# Mutating an antibody Fv against a Microbacteriaceae helix-turn-helix protein

The target was a helix-turn-helix protein from Microbacteriaceae, or possibly one domain of it.

Target sequence: MPRTERALPVDGAPDPWPDVPSEDRLTEIARQFVLRLRDEIGDRSVRSVAAEAGLNHMTVLNVLAGRAWPDLATIGRLELALNADLYTSHSVRDN

Starting antibody Fv: VH: QVQLQESGAGLVKPSETLSLTCGVAGGSVGSSDWSWIRQPPGKGLEWIGEIFSNGLTQYNPSLKSRVTISVDTSKSQFSLKLSSVTAADTAVYYCARNYGATVLTDVLDYWGQGTLVTVSS VL: DIQMTQSPSILSASVGDRVTITCRASQSISTVLAWYQQKPGKAPTLVIYDVTKLQSGVPSRFSGTESGTEFTLTISSLQPDDFATYYCQQDLGNPITFGQGTKLEIK

Predicted structure:
Amino acid sequence: MPRTERALPVDGAPDPWPDVPSEDRLTEIARQFVLRLRDEIGDRSVRSVAAEAGLNHMTVLNVLAGRAWPDLATIGRLELALNADLYTSHSVRDN
Amino acid sequence: QVQLQESGAGLVKPSETLSLTCGVAGGSVGSSDWSWIRQPPGKGLEWIGEIFSNGLTQYNPSLKSRVTISVDTSKSQFSLKLSSVTAADTAVYYCARNYGATVLTDVLDYWGQGTLVTVSS
Amino acid sequence: DIQMTQSPSILSASVGDRVTITCRASQSISTVLAWYQQKPGKAPTLVIYDVTKLQSGVPSRFSGTESGTEFTLTISSLQPDDFATYYCQQDLGNPITFGQGTKLEIK
Repeated sequence: MPRTERALPVDGAPDPWPDVPSEDRLTEIARQFVLRLRDEIGDRSVRSVAAEAGLNHMTVLNVLAGRAWPDLATIGRLELALNADLYTSHSVRDN
Repeated sequence: QVQLQESGAGLVKPSETLSLTCGVAGGSVGSSDWSWIRQPPGKGLEWIGEIFSNGLTQYNPSLKSRVTISVDTSKSQFSLKLSSVTAADTAVYYCARNYGATVLTDVLDYWGQGTLVTVSS
Repeated sequence: DIQMTQSPSILSASVGDRVTITCRASQSISTVLAWYQQKPGKAPTLVIYDVTKLQSGVPSRFSGTESGTEFTLTISSLQPDDFATYYCQQDLGNPITFGQGTKLEIK
């Protein structure tokens, strides 16, 4: 039998993604990453940010839409490009 | 209102470098993203590449080895150089502004009128 | 490269007709698709972005839809000003690519 795919971040949160908190703690970590990423991108184009991070445009769009879980390299590239902390589990763990 | 105008030599010899500039009026050249697009006569559109407001560039892989796009903020211009041209590089060349703020698709919302460059010996 | 295949290449229609132009992507591009209109001797102008959103100043008779990897531009009641060549565009990958164009001409 084929292995069941892991649920996407968008599937683990109430509509509309990413505006409503999720009861699933892992999904909530991803949602908070996306919120910070959106804020740091601001009015810049996603394509421009992806180019600065050395990422494919699709990779960043899928992360923002909750259609992908960003891997460590993707997180790192975005944080370096935006000079900002995007990932944290502290607020989710301390609850 | 952003206005764009291409300029440069309309005739280029094979193996030489095609060089165009796009004058930008009604906006800041240093705060926007810009593209070059070409259209061979009677054919479709081909994206050449772009330069972002942070100075990074991204080029069509089919042209990357021959393309340089740059910005000159003191002259309110951005430019295209395409080296080692052949007859296949004959086209109308357009400059355009990239617009991608809150939209998902990076689109070209302002275009210059285009300038024909012919590669002929 | 993501290839964009337009059909038909030429579409003949009369004023008042409903017309559709199709663009098929070689892979899923979801919402990263735009449509441009180009009149002879002129630069292209943006009509639709993000598949369905009208650019400012574009009449409401223009609309866009998506089904899988197929995208359509529809003009609900064709006007004389709408006779032009139409291109779709994706910007999901590098390079940005356009369809080959659909020439919409008067029947």

The site spanned helices and loops from target Arg38 to Arg67, mixing charged, polar and hydrophobic residues. Initially, heavy-chain CDR-H2 lay against target Arg47, Ser48, Ala51 and Glu52, while light-chain CDR-L3 met target Arg47, His57 and Met58. Residues are numbered sequentially along each chain, without an antibody numbering scheme.

All structures and outcomes here were computed, and none was measured in an assay. Each trial was compared with the baseline, the best design up to that point.

## Trial 1: heavy-chain histidine in place of Leu56 and tryptophan in place of Gln58; light-chain aspartate in place of Ile96

Predicted binding was weaker with these mutations. Heavy-chain Leu56 had rested against target Glu52, and light-chain Ile96 against target Arg47. The variant could not be placed reliably on the target, so contacts could not explain the loss.

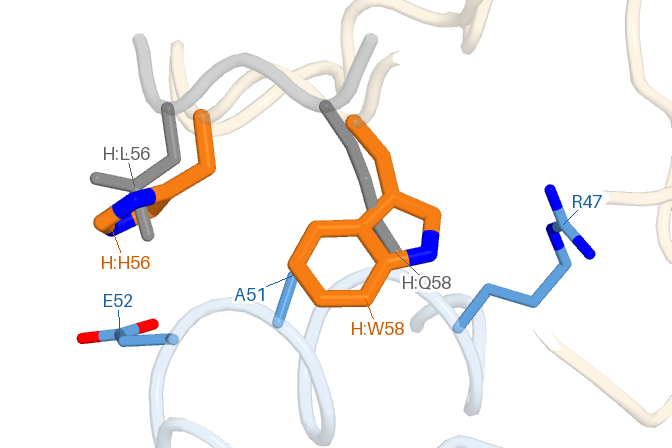
Heavy-chain histidine in place of Leu56 and tryptophan in place of Gln58, with old side chains gray, new ones orange, and target Arg47, Ala51 and Glu52 blue. The close-ups each come from a single predicted structure, whose polar contacts are dashed; some don't hold up in repeat predictions, and the text doesn't count them.

## Trial 2: glutamine in place of light-chain Asp91

Glutamine left predicted affinity about the same. It kept a backbone hydrogen bond to target Arg47 but lost that to His57, and heavy-chain Asp106 came away from Arg47. The negative charge appeared dispensable in this baseline.

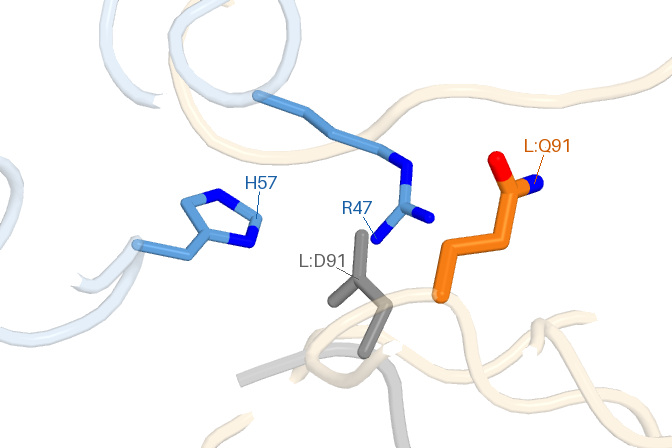
Glutamine in place of light-chain Asp91, with target Arg47 and His57.

## Trial 3: glutamine in place of heavy-chain Asp33

This mutation brought a predicted loss. Asp33 had only grazed target Ser45 and Ser48, and the variant had no dependable bound model, leaving the cause unclear.

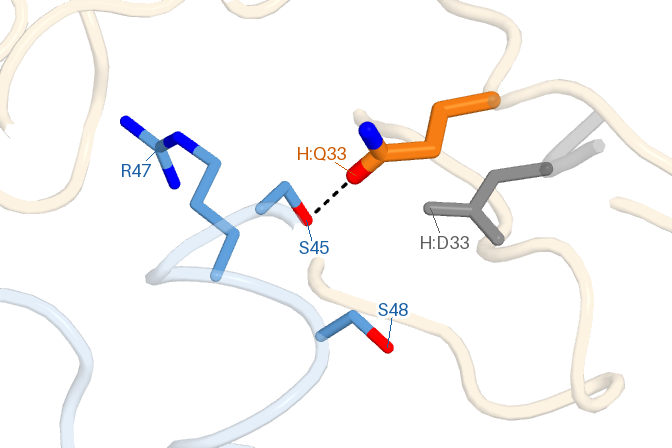
Glutamine in place of heavy-chain Asp33, with target Ser45, Arg47 and Ser48.

## Trial 4: glycine in place of light-chain Asn94

Predicted binding held steady with glycine. Asn94 had scarcely reached target Arg47, whereas Gly94 made a backbone hydrogen bond to it. Neighbouring light-chain Gly93 lost its own, suggesting an exchange of similar contacts.

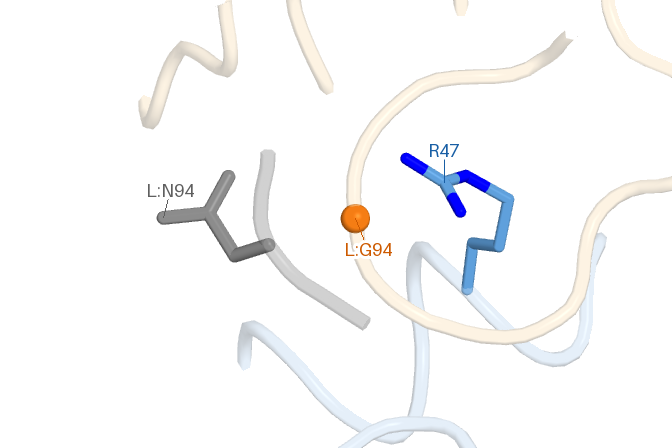
Glycine in place of light-chain Asn94, with target Arg47.

## Trial 5: tyrosine in place of heavy-chain Leu56

Tyrosine made little difference to predicted affinity. Its larger ring covered target Ala51 as well as Glu52, but the extra contact brought no evident benefit.

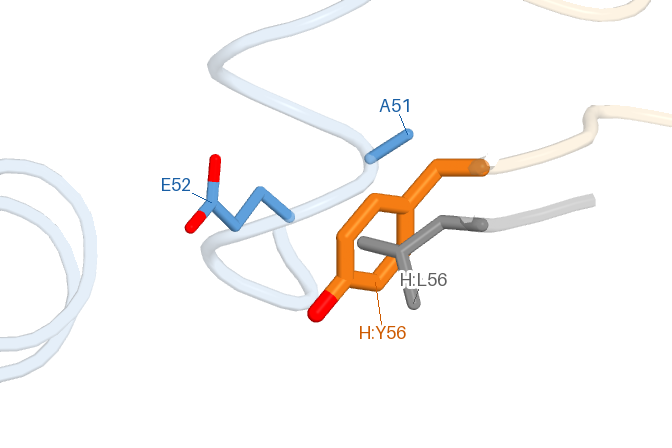
Tyrosine in place of heavy-chain Leu56, with target Ala51 and Glu52.

## Trial 6: asparagine in place of heavy-chain Phe52

With asparagine, predicted binding was essentially unchanged. Aromatic packing against target Arg47, Ser48 and Ala51 gave way to hydrogen bonds with Ser48 and Glu52. This partly polar patch seemed to accept either chemistry.

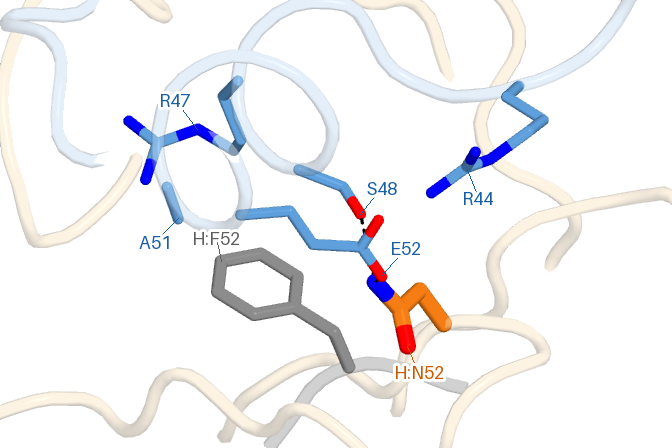
Asparagine in place of heavy-chain Phe52, with target Arg47, Ser48, Ala51 and Glu52.

## Trial 7: isoleucine in place of heavy-chain Glu50

Isoleucine gave no clear predicted gain or loss. It lay against target Arg47, where glutamate had formed a salt bridge. Light-chain Asp91 gained a salt bridge to that arginine, perhaps compensating. The starting design remained the baseline.

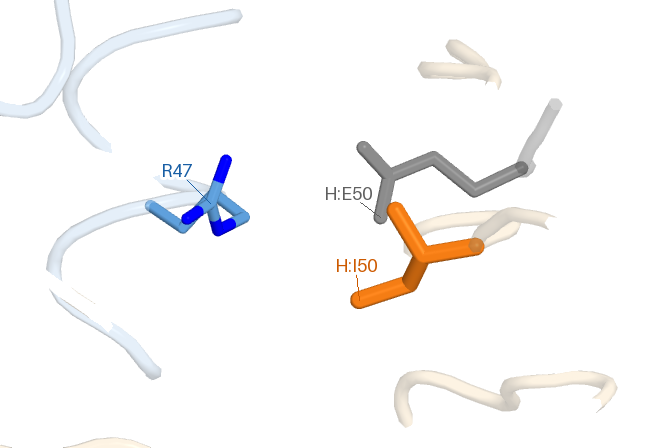
Isoleucine in place of heavy-chain Glu50, with target Arg47.

## Trial 8: lysine in place of heavy-chain Gly100

Predicted binding was far stronger with lysine, which entered the baseline. Glycine, in CDR-H3, had only brushed target Arg44 and Ser45. Lysine hydrogen-bonded to the backbone of target Gly42 and Arg44. Loops often expose carbonyl oxygens, and a long side chain with a positive tip probably suited these.

Heavy-chain Val103 also gained packing against target Arg38, and heavy-chain Leu104 against target Leu64, suggesting that more of CDR-H3 had settled onto the surface.

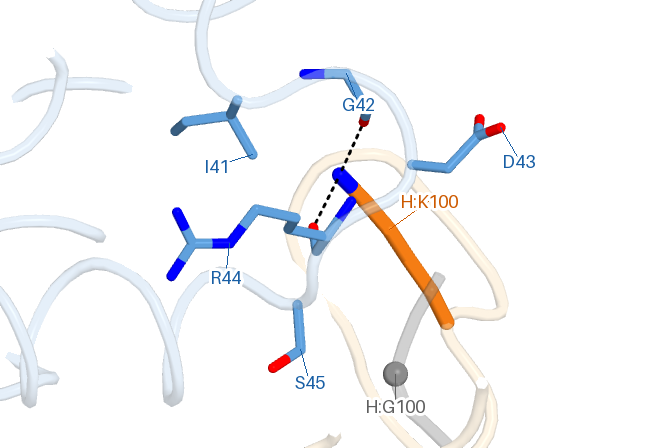
Lysine in place of heavy-chain Gly100, with target Ile41 through Ser45.

## Trial 9: heavy-chain phenylalanine in place of Leu104; light-chain leucine in place of Ser30 and proline in place of Ile96

Predicted affinity was higher, and all three mutations were carried forward. Heavy-chain Phe104 kept leucine's contacts with target Leu61 and Leu64 and added Ala65. Light-chain Leu30 traded serine's hydrogen bond to target Arg67 for packing against Leu61 and Arg67. Light-chain Pro96 still touched target Arg47, although heavy-chain Glu50 lost its salt bridge.

Better coverage of the hydrophobic patch may have helped, but no single mutation could be credited.

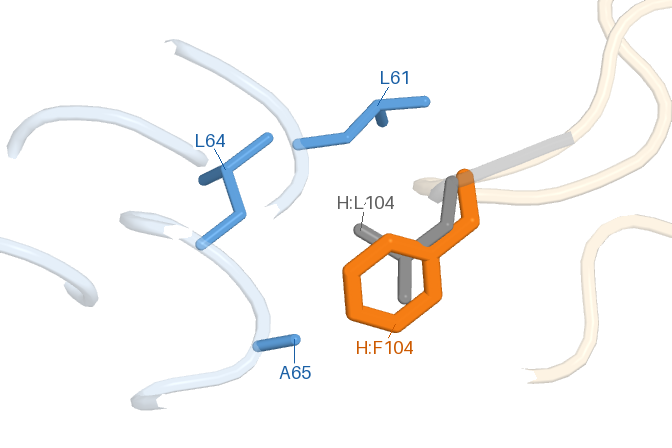
Phenylalanine in place of heavy-chain Leu104, with target Leu61, Leu64 and Ala65.

## Trial 10: arginine in place of light-chain Pro96

Predicted binding stayed level with arginine, so proline remained. Arginine preserved the contact with target Arg47 while bringing like charges together. The returning salt bridge from heavy-chain Glu50 to Arg47 may have offset the repulsion.

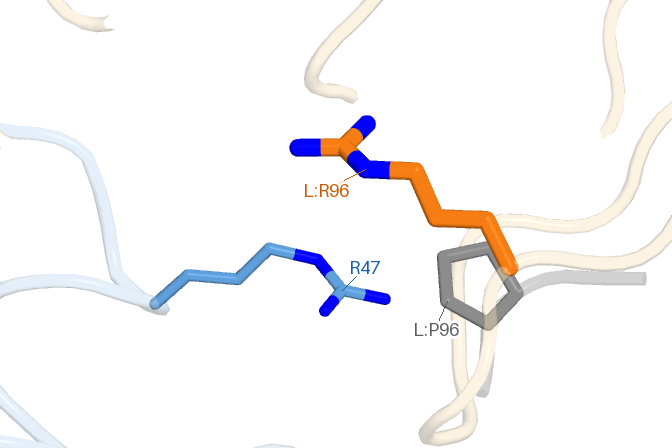
Arginine in place of light-chain Pro96, with target Arg47.

## Trial 11: phenylalanine in place of light-chain Leu30

Phenylalanine lowered predicted affinity and was dropped. The ring still met target Arg67 but lost Leu61. Leucine's branched side chain probably fitted that hydrophobic surface better than a flat ring.

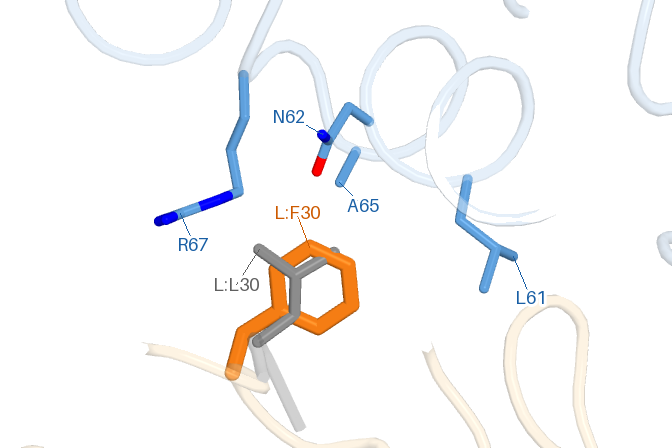
Phenylalanine in place of light-chain Leu30, with target Leu61 and Arg67.

## Trial 12: heavy-chain proline in place of Leu56 and aspartate in place of Lys100; light-chain histidine in place of Gln27

A large predicted loss followed, and the baseline stood. No trustworthy bound structure emerged. Heavy-chain Lys100 had bonded to the target loop and heavy-chain Leu56 had covered target Ala51 and Glu52, while light-chain Gln27 was peripheral. The charge reversal was a plausible cause, though this trial did not isolate it.

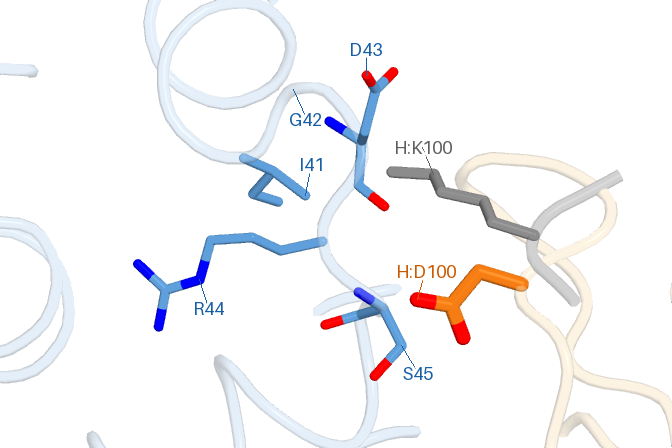
Aspartate in place of heavy-chain Lys100, with target Ile41 through Ser45.

## Trial 13: heavy-chain leucine in place of Phe104; light-chain tyrosine in place of Leu92 and leucine in place of Pro96

Together these mutations strengthened predicted binding, and the variant became the baseline. Light-chain Tyr92 retained packing against target Met58 and Leu61, added packing and a hydrogen bond with Asn62, and made a backbone hydrogen bond to His57. A ring with a polar tip plausibly suited this mixed surface.

Heavy-chain Leu104, the starting residue again, gave up target Ala65. Light-chain Leu96 hardly reached target Arg47, but light-chain Asn94 gained a hydrogen bond there. The contacts pointed toward tyrosine, although its contribution was not tested separately.

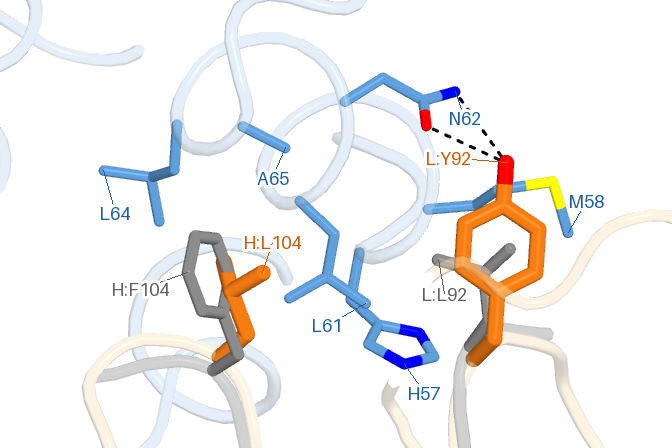
Tyrosine in place of light-chain Leu92 and leucine in place of heavy-chain Phe104, with target His57, Met58, Leu61, Asn62 and Leu64.

## Trial 14: glutamate in place of heavy-chain Lys100

Predicted affinity was far lower with glutamate, so lysine stayed. The hydrogen bonds to the backbone of target Gly42 and Arg44 vanished, along with packing against Asp43, and glutamate bonded to the Ser45 backbone instead. A carboxylate cannot donate hydrogen bonds to carbonyls, and target Asp43 may also have repelled it. The same reasoning fitted the earlier aspartate variant.

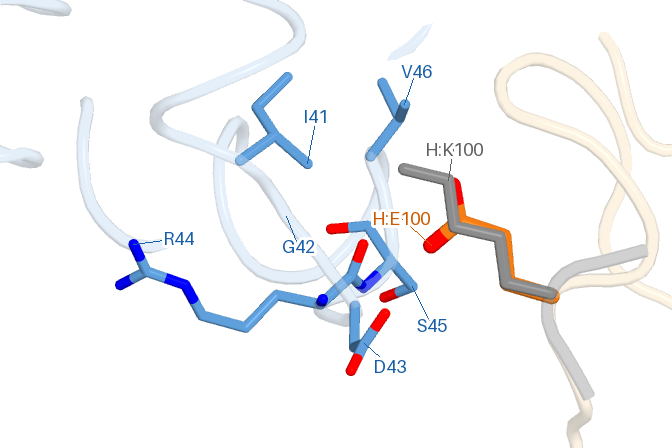
Glutamate in place of heavy-chain Lys100, with target Ile41 through Val46.

## Trial 15: light-chain asparagine in place of Val32, glutamine in place of Asp91 and serine in place of Gly93

This combination weakened predicted binding and was set aside. Light-chain Asp91 now had a salt bridge with target Arg47, which glutamine removed. Light-chain positions 93 and 94 also lost their hydrogen bonds to Arg47, while position 32 remained marginal.

Heavy-chain Glu50 regained its salt bridge, apparently without making up the difference. Glutamine alone had been tolerated in the starting design, so either the changed context or the accompanying mutations could have mattered.

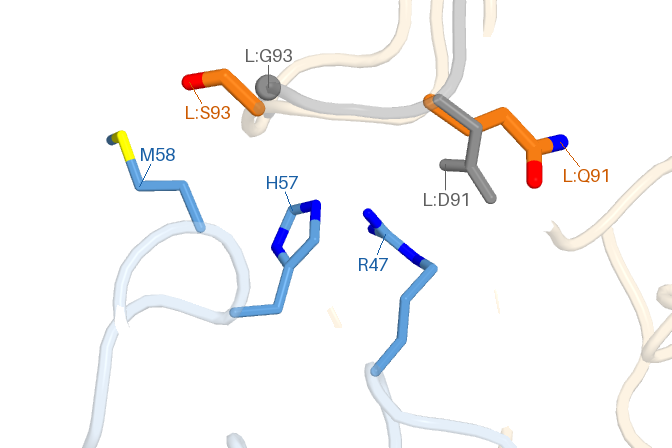
Light-chain glutamine in place of Asp91 and serine in place of Gly93, with target Arg47, His57 and Met58.

## Trial 16: serine in place of heavy-chain Asp106

Predicted affinity hardly moved, and serine was not retained. Both side chains merely skimmed target Ser45, consistent with a minor role at the interface.

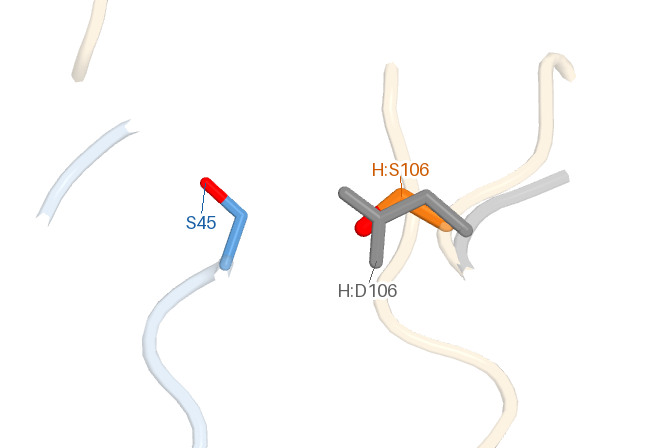
Serine in place of heavy-chain Asp106, with target Ser45.

## Trial 17: heavy-chain leucine in place of Phe52; light-chain leucine in place of Asp91 and proline in place of Leu96

The result was a predicted loss, leaving the baseline intact. Heavy-chain Leu52 preserved packing against target Arg47 and Ser48, and light-chain position 96 stayed peripheral. Light-chain Leu91, however, lost the salt bridge to target Arg47 and the backbone hydrogen bond to His57. Heavy-chain Gln58 and light-chain Gly93 also lost hydrogen bonds to Arg47. Disruption of this polar network may have outweighed a restored salt bridge from heavy-chain Glu50.

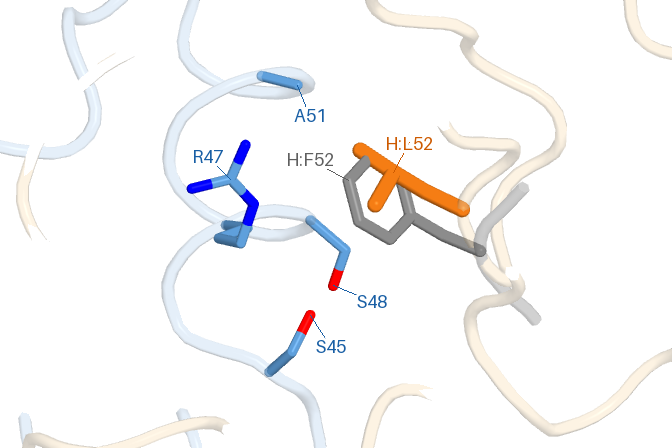
Leucine in place of heavy-chain Phe52, with target Arg47, Ser48 and Ala51.

## The resulting design

The best design came from trial 13, with far stronger predicted binding than the start and a confidently modelled interface. It carried heavy-chain lysine in place of Gly100, plus light-chain leucine in place of Ser30, tyrosine in place of Leu92 and leucine in place of Ile96.

Final sequence: VH: QVQLQESGAGLVKPSETLSLTCGVAGGSVGSSDWSWIRQPPGKGLEWIGEIFSNGLTQYNPSLKSRVTISVDTSKSQFSLKLSSVTAADTAVYYCARNYKATVLTDVLDYWGQGTLVTVSS VL: DIQMTQSPSILSASVGDRVTITCRASQSILTVLAWYQQKPGKAPTLVIYDVTKLQSGVPSRFSGTESGTEFTLTISSLQPDDFATYYCQQDYGNPLTFGQGTKLEIK

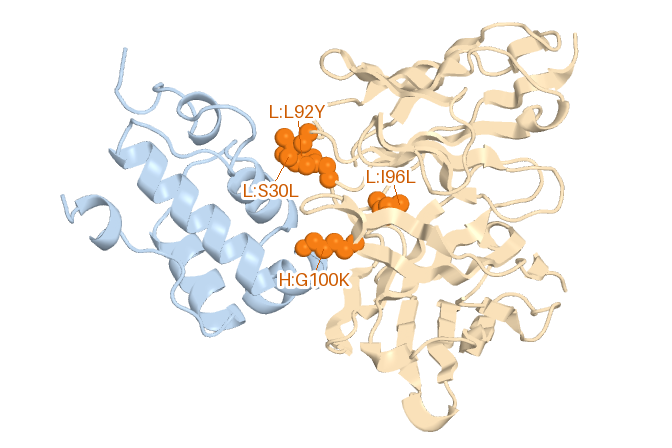
The final complex, with the target pale blue, the binder pale orange and side chains that differ from the start as orange spheres.

## What the predictions favored

The clearest preference was for lysine at heavy-chain position 100, long and positive enough to engage the backbone of target Gly42 and Arg44. Around target Leu61, the predictions favored hydrophobic coverage from light-chain Leu30 and Tyr92 and from leucine or phenylalanine at heavy-chain position 104, although that evidence came mostly from combined mutations. At target Arg47, they favored a polar network of light-chain Asp91, Gly93 and Asn94 with heavy-chain Gln58.

Heavy-chain positions 50, 52, 56 and 106 and light-chain position 96 tolerated the single mutations tried. The predictions argued most strongly against an acidic residue at heavy-chain position 100. They also disfavored phenylalanine at light-chain position 30, glutamine at heavy-chain position 33, and combinations that stripped target Arg47 of its light-chain polar partners.